# A nanobody against bacterial Killer protein, edit by edit

The starting design was a 121-residue nanobody that rested all three of its CDR loops against Killer protein, a bacterial target.

Target sequence: MIKSIKHKGLKKLFDSGGKNTRGINPDHEDKLRDQLAALDSATDIADMDLPGWRLHPLKGKDKGRHAIWVSGNWRMTFEFENGDAYVVDYEDYH

Starting nanobody: ELQLVESGGGLVQAGGSLTVSCAASGSDSVIVGMGWSRQAPGKERELVAEISYVGRAKYADTVKGRFTISRDNAKNTLYLQMNSLKPEDTAMYYCAAILADDSDEAGFSYWGQGTQVTVSG

The predicted pose of the binder on its target:
């Protein structure tokens, strides 16, 4: 289950059941809805390994976090432990 | 720039086995996806197998049960174990990859020069 979301627009999207898109790029709305739903349902990190999502761990200061690809430079990032997701973010990756 | 170098190709009898390898070097970015494609003479290149960073594999129907893809993330090395080889498996085998910092929506962005596998008999 998702336990915390850092990005304000992403949090509004999640808390509204996908209806409040303020602060979200319109081109990303459907993919972010799908990714949030998958993350909330995930029981193992491998559940986030969907085709085209490019699941991978982060390094350095972000060790312990994972990323999935949204579009272009944009990623959803999160910590994942014991079936729960923390500090879910939506980042420009560069 | 990421470089992919295949090795391990050769001549093998039908029913035999062969492992091809791909060494990746030259990038600090995580390699998120890797795969093998092949091209036989007079045919289009086709995807044989692909593997995610966490090890989830997918195979073409023509090789399921005979081929096994694997990767070593510490060494940035990709493998294809080919068993029960058939003459129709004869092709140039290409390593492919996509990096974590790639921004394109296209599939694999990096390709090796290939290693030839020839199955006779």
């Amino acid at each position: 289950m998702i336990k915390s979301i850092k990005h304000k627009g992403l949090k509004k999207l999640f808390d509204s059941g996908g209806k409040n898109t303020r602060g979200i790029n319109p081109d990303h709305e459907d993919k972010l809805r799908d990714q949030l739903a998958a993350l909330d349902s995930a029981t193992d990190i491998a559940d986030m390994d969907l085709p085209g999502w490019r699941l991978h761990p982060l390094k350095g200061k972000d060790k312990g976090r994972h990323a999935i690809w949204v579009s272009g430079n944009w990623r959803m990032t999160f910590e994942f432990e014991n079936g729960d997701a923390y500090v879910v973010d939506y980042e420009d990756y560069h | 720039e990421l470089q992919l170098v295949e090795s391990g190709g050769g001549l093998v009898q039908a029913g035999g086995s062969l492992t091809v390898s791909c060494a990746a070097s030259g990038s600090d970015s995580v390699i998120v996806g890797m795969g093998w494609s092949r091209q036989a003479p007079g045919k289009e290149r086709e995807l044989v197998a692909e593997i995610s960073y966490v090890g989830r594999a997918k195979y073409a129907d023509t090789v399921k049960g005979r081929f096994t893809i694997s990767r070593d993330n510490a060494k940035n090395t990709l493998y294809l174990q080919m068993n029960s080889l058939k003459p129709e498996d004869t092709a140039m085998y290409y390593c492919a990859a996509i990096l974590a910092d790639d921004s394109d929506e296209a599939g694999f962005s990096y390709w090796g020069q290939g290693t030839q596998v020839t199955v006779s008999g």

Every structure here was predicted, and every verdict on binding was drawn from those predictions without any measurement. Numbering runs sequentially along each chain and follows no antibody scheme.

In CDR1, V30 lay against target K59, and V32 against target R54 and H56. CDR2 gathered S52, V54 and R56 around target D49, while Y53 leaned on target H56 and P57. CDR3 offered backbone hydrogen bonds to target R54 and R75 and reached across target W69, S71 and G72. Each step edited the best design so far, initially this one.

## Step 1: S52N, D102Q and S103H

Binder S52 had hydrogen-bonded to target D49, the D102 backbone had bonded to target R54 and R75, and S103 had touched target G72. With all three replaced, the design ranked far lower. The model could not place it reliably, and no single edit could be blamed.

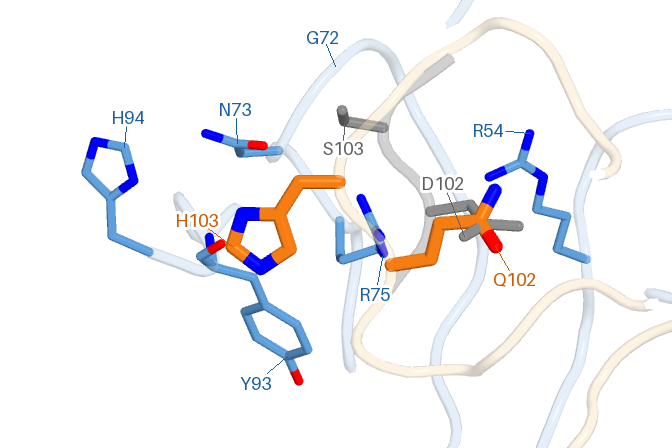
S103H and D102Q near target R54, G72, N73 and R75, with old side chains in gray, new ones in orange and target residues in blue. These views use one predicted model apiece and draw its polar contacts as dashes; a bond that most other predictions lack is treated as absent in the text.

## Step 2: R56L and I98K

Binder R56 had held target D49 through a salt bridge and a hydrogen bond to its backbone, while I98 had rested on target R54. The variant was far less likely to bind, by the model, and its position was uncertain. Leucine could not keep the salt bridge, and lysine may have repelled the target arginine.

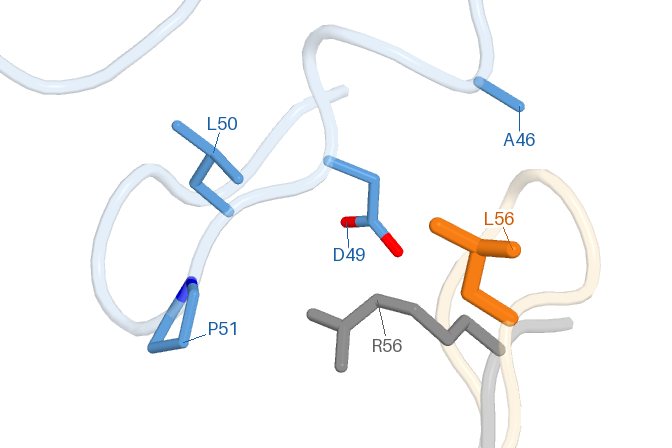
R56L beside target A46, D49, L50 and P51.

## Step 3: V32N, R56F and E105H

These edits replaced binder V32, which touched target R54 and H56; R56, the partner of target D49; and E105, which met target W69 and S71. The design came out far behind in the prediction, with no dependable arrangement. The missing arginine charge was one plausible cause among several.

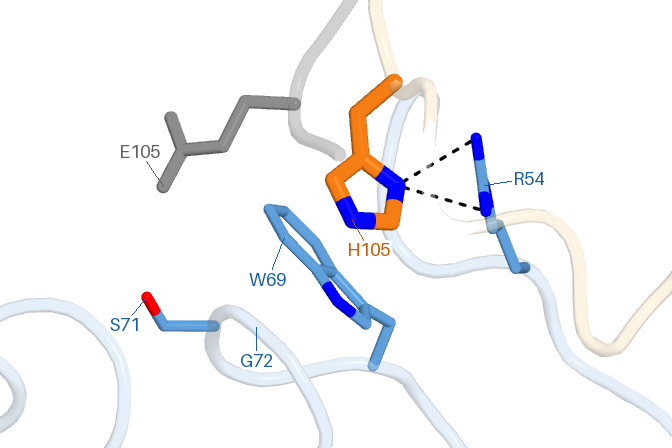
E105H with target R54, W69, S71 and G72.

## Step 4: R56Y, S103Q and D104Y

Binder R56 had paired with target D49, S103 had adjoined target G72, and the D104 backbone had bonded to target R54. Replacing them was predicted to be severely damaging. No trustworthy contacts emerged, though lost charge in CDR2 and extra bulk in CDR3 could each have contributed.

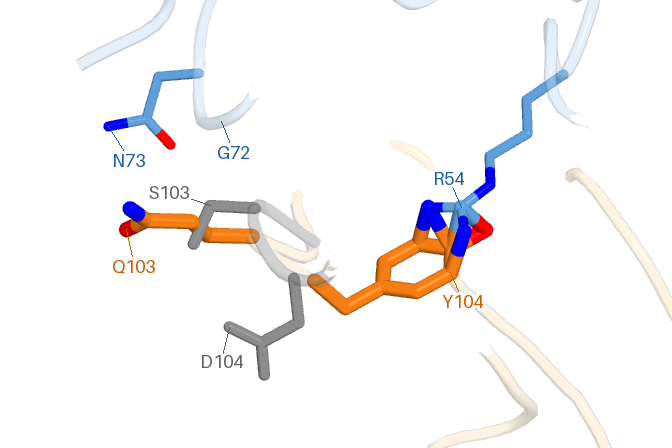
S103Q and D104Y near target R54, G72 and N73.

## Step 5: Y53W, A100N and D104T

Binder Y53 had covered target H56 and P57, A100 had touched target H56, and the backbones of A100 and D104 had bonded to target R75 and R54, respectively. The variant ranked lower and could not be positioned with confidence. Larger side chains may have crowded the target histidine.

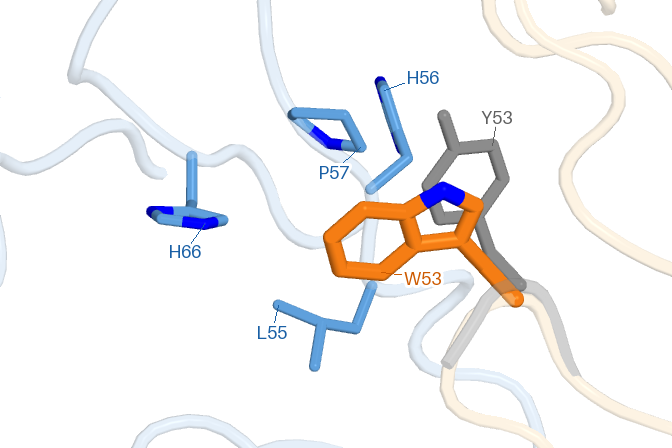
Y53W among target L55, H56, P57 and H66.

## Step 6: V30D, K58I and I98T

Binder V30 and I98 had lain against target K59 and R54, whereas K58 had no lasting contact. By the model, binding became much less likely, and the geometry was unresolved. Aspartate might seem a natural partner for lysine, but any attraction was perhaps outweighed by the loss of nonpolar surface.

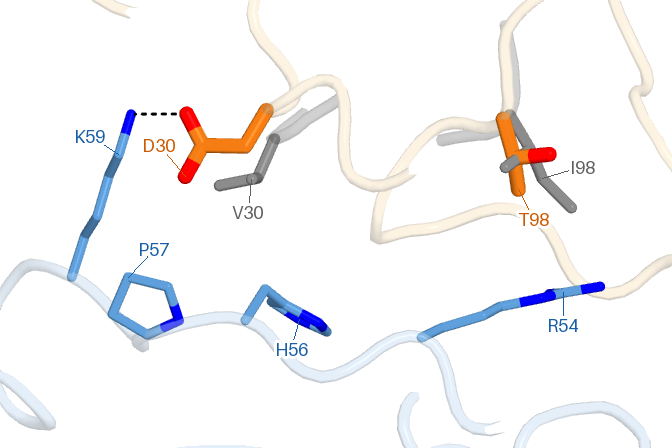
V30D and I98T with target R54, H56, P57 and K59.

## Step 7: R56M

This edit alone removed the binder arginine that engaged target D49. The design fell far behind in the prediction and had no reliable placement. Methionine is also long and flexible, so the result suggested that arginine's charged, hydrogen-bonding tip was what mattered. That loss could also have sufficed in steps 2 to 4.

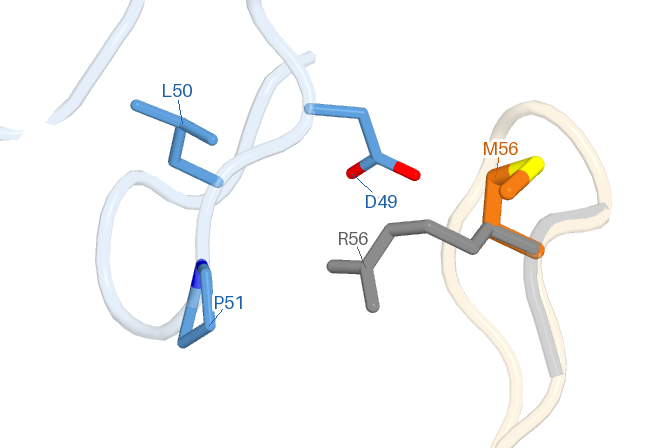
R56M beside target D49, L50 and P51.

## Step 8: D28W

Binder D28, in CDR1, had only grazed target K59. Tryptophan there was predicted to be damaging, and the model settled on no clear complex. So faint an original contact did not explain the result.

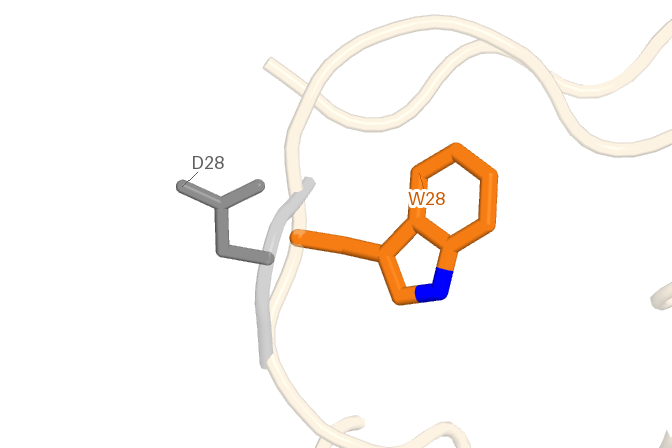
D28W, with no target residue near enough to be drawn.

## Step 9: E105L and A106G

Binder E105 had rested on target W69 and hydrogen-bonded to target S71, while A106 had no steady partner. The modelled interface improved greatly, and this became the best design so far.

L105 nestled against target R54, W69 and R75, with its backbone bonded to R54, while G106 brushed target R54 and W69. Nearby, binder S103 gained a backbone-to-backbone hydrogen bond with target N73, D104 met target W69, and the G107 backbone bonded to target R54. In exchange, binder Y53 left target H56, and target R54 lost its contact with I98 and its bond to D102.

Leucine probably suited a patch formed by an indole ring and the nonpolar stems of arginines, and glycine may have let the loop adjust. Their shares were not separated in this step.

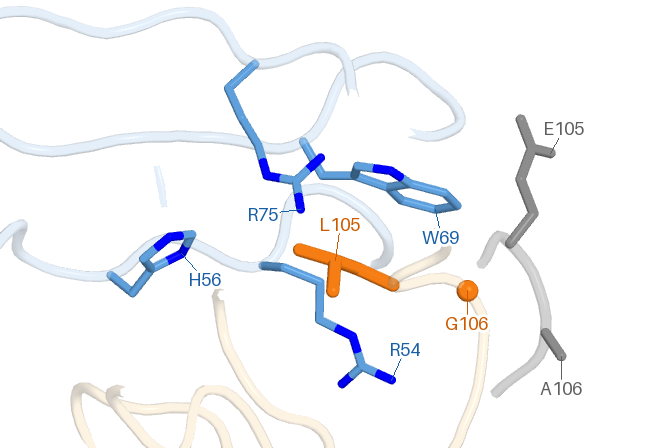
E105L and A106G near target R54, H56, W69 and R75, with the old binder laid onto the new pose.

## Step 10: R56H and L105P

Binder R56 had bridged to target D49 and touched target P51, while L105 had occupied the patch around target W69. The variant ranked far below the best design so far.

The new histidine touched target A46 and hydrogen-bonded to D49, but made no salt bridge. Proline retained only target W69. The binder's backbone bonds from D28 to target K59 and from S103 to target N73 vanished, although D104 regained one to target R54. Lost charge and a distorted CDR3 were both plausible causes.

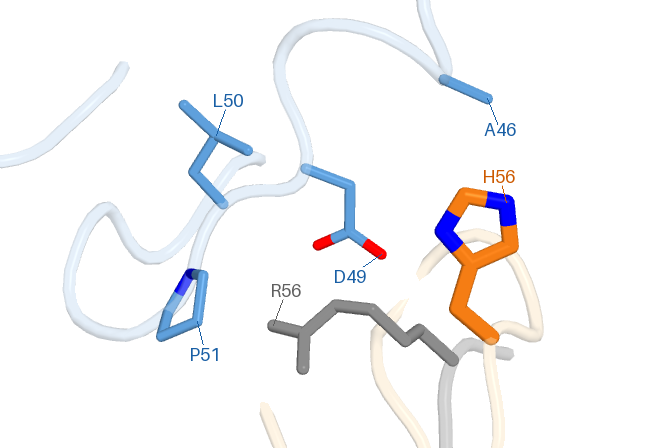
R56H with target A46, D49, L50 and P51.

## Step 11: R56V and L105Y

Valine replaced the arginine facing target D49, and tyrosine the leucine lying against target R54, W69 and R75. The pair was predicted to be highly damaging, leaving no credible docking. Losing the arginine could have accounted for this, so little was learned about tyrosine.

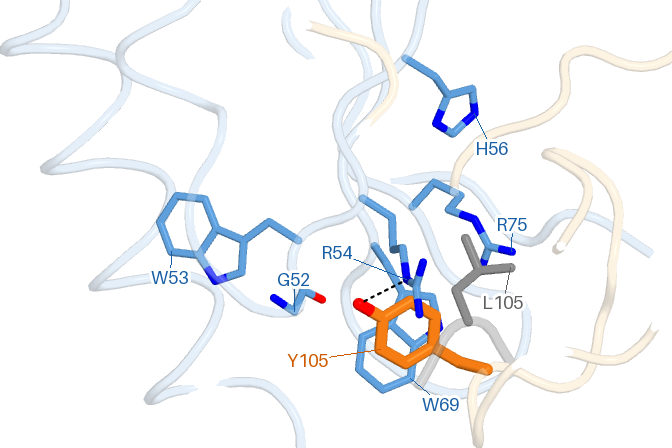
L105Y among target R54, H56, W69 and R75.

## Step 12: S52Y, S103T and L105Q

Binder S52 and S103 had hydrogen-bonded to target D49 and N73, respectively, and L105 had contacted target R54, W69 and R75. This combination came out far behind, its modelled position unsettled. Added bulk at either serine, or polarity in place of leucine, might have been responsible.

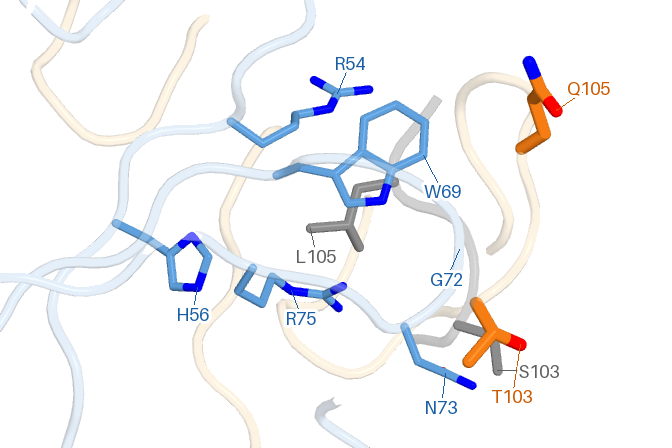
L105Q and S103T near target R54, W69, N73 and R75, with the variant laid onto the earlier design's pose.

## Step 13: Y53L

Binder Y53 had lain against target P57. With leucine, the design was much less likely to bind, by the model, and no firm contacts could be read. Aromatic rings often stack well on proline, and a branched aliphatic group probably made a poor substitute.

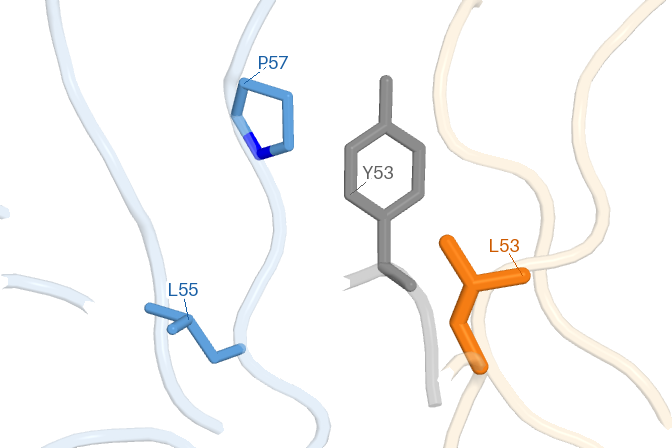
Y53L beside target L55 and P57.

## Step 14: S103T

Binder S103 had hydrogen-bonded to target N73, including a link between their backbones. Threonine alone ranked far lower, with no convincing placement. It kept the hydroxyl but added a methyl branch next to the backbone, which may have disfavored the loop shape needed for that link.

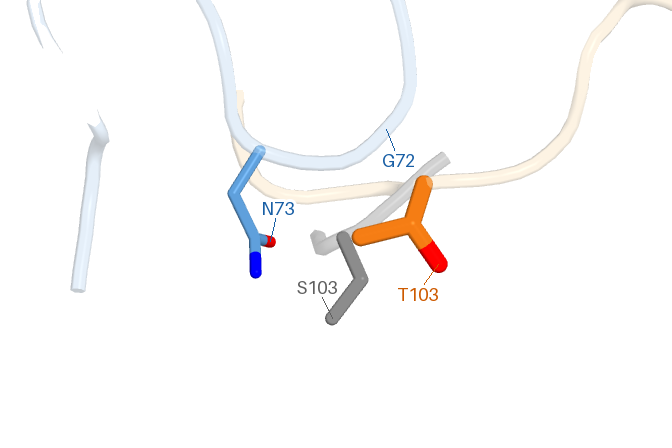
S103T next to target G72 and N73.

## Step 15: V54L

Binder V54, in CDR2, had been touching only target D49. Leucine was predicted to be advantageous and was carried forward. It reached target A46 and L55 as well as D49, suggesting that the longer side chain filled nonpolar space more fully. That apparently outweighed looser packing of binder R56 against target D49 and the loss of the G107 backbone bond to target R54.

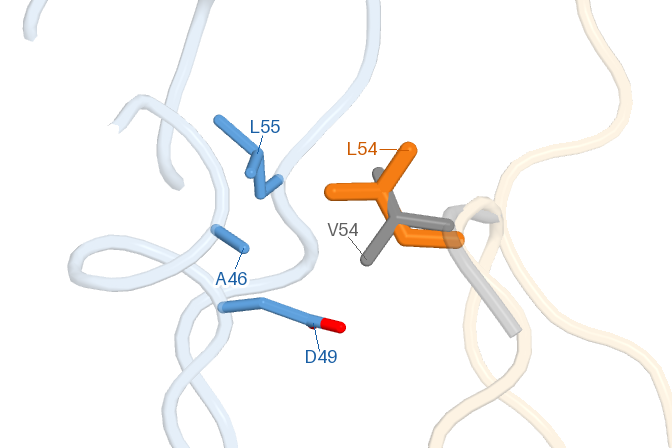
V54L with target A46, D49 and L55.

## Step 16: S52Y

The small binder residue S52 had hydrogen-bonded to target D49. Tyrosine put the design far behind in the prediction, and its orientation became uncertain. Although both residues carry a hydroxyl, the ring probably displaced that group and crowded the CDR2 cluster.

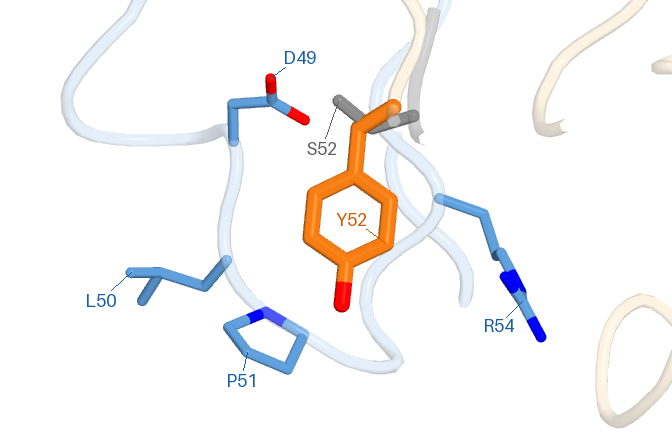
S52Y near target D49, L50, P51 and R54.

## Step 17: S103E and G106A

Binder S103 had paired its backbone with that of target N73, and G106 had skimmed target R54 and W69. The edits were predicted to be tolerated, ranking about level, and were not kept. E103 preserved the backbone bond and leaned on target N73, A106 touched target W69, and G107 again bonded to target R54. Neither the serine hydroxyl nor the glycine seemed essential, which pointed tentatively to leucine as the main contributor in step 9.

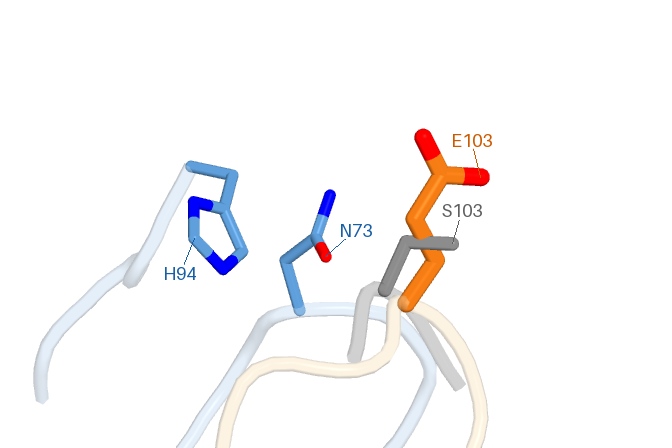
S103E beside target N73 and H94.

## Step 18: L105M

Binder L105 had sat against target R54, W69 and R75. Methionine came out about even in the prediction, so leucine stayed. It kept those contacts and the backbone bond to target R54, and also reached target H56. The patch seemed to accept either aliphatic side chain, with no evident reward for the extra contact.

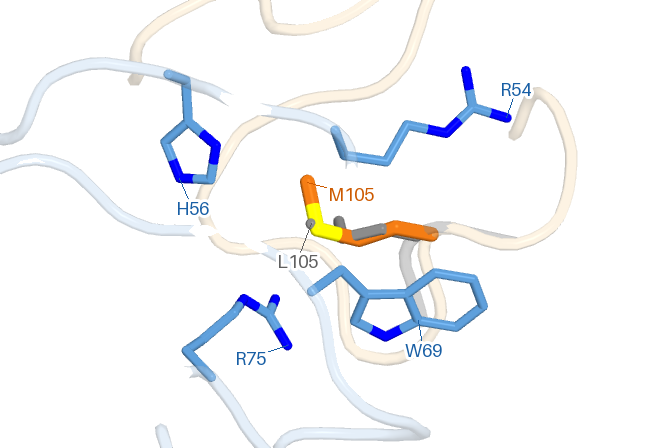
L105M among target R54, H56, W69 and R75.

## Step 19: K58E, A100G and S103P

Binder K58 had lacked a stable contact, A100 had touched target H56 and bonded through its backbone to target R75, and the S103 backbone had bonded to target N73. The variant ranked higher and became the best design so far.

E58 only brushed target P51. G100 gave up the histidine contact but kept its backbone bond, as did P103. Proline may have steadied the loop, and glutamate may have suited the target's basic residues, but the contacts did not explain the gain and no edit was tested alone.

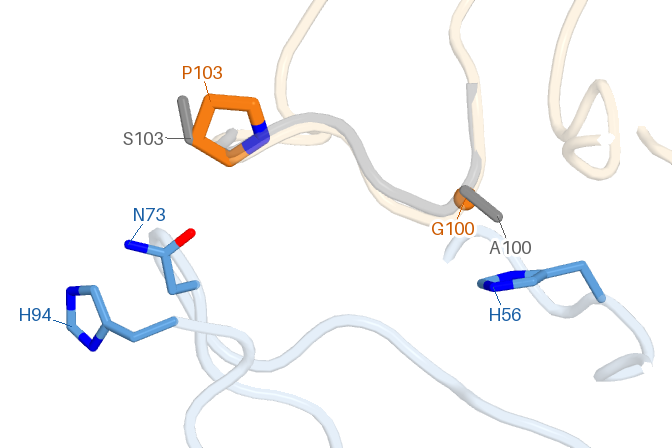
A100G and S103P near target H56, N73 and H94.

## The design with V54L, K58E, A100G, S103P, E105L and A106G

The best design overall combined the edits of steps 9, 15 and 19. It ranked far above the start, and its interface was predicted with confidence.

Final nanobody: ELQLVESGGGLVQAGGSLTVSCAASGSDSVIVGMGWSRQAPGKERELVAEISYLGRAEYADTVKGRFTISRDNAKNTLYLQMNSLKPEDTAMYYCAAILGDDPDLGGFSYWGQGTQVTVSG

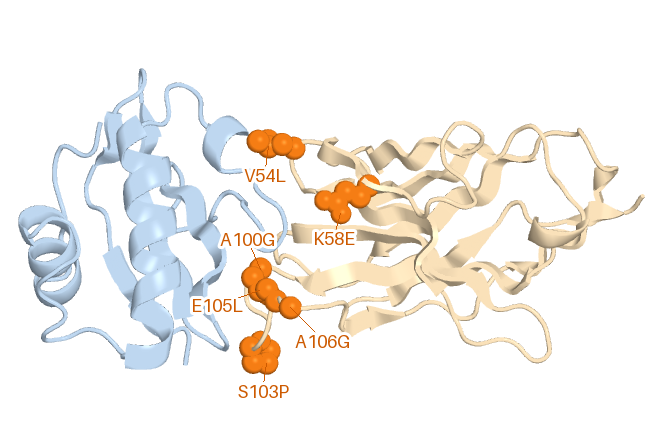
The whole final complex, with the target in pale blue, the binder in pale orange and side chains that differ from the start as orange spheres.

## What the target wanted from a binder

Around target D49, the predictions favored a small hydrogen-bonding serine at binder position 52, arginine at 56 for the salt bridge, and leucine at 54 to reach target A46 and L55. They also favored aromatic Y53 against target P57. In the final model, binder V30 and V32 supplied CDR1 packing, and binder E50, never edited, formed a salt bridge with target R54.

In CDR3, the predictions favored leucine or methionine at 105 against target R54, W69 and R75. Much of the remaining recognition ran through the binder backbone, from positions 100 and 102 to target R75, 103 to target N73, and 105 and 107 to target R54. Loop shape therefore seemed important, with serine, glutamate or proline acceptable at 103 in the combinations tried.

The clearest things to avoid, by the model, were removing the binder's arginine at 56, crowding position 52 with tyrosine, trading the ring at 53 for leucine, and placing threonine at 103 or tryptophan at 28. Edits that fell behind only in combination could not be judged individually.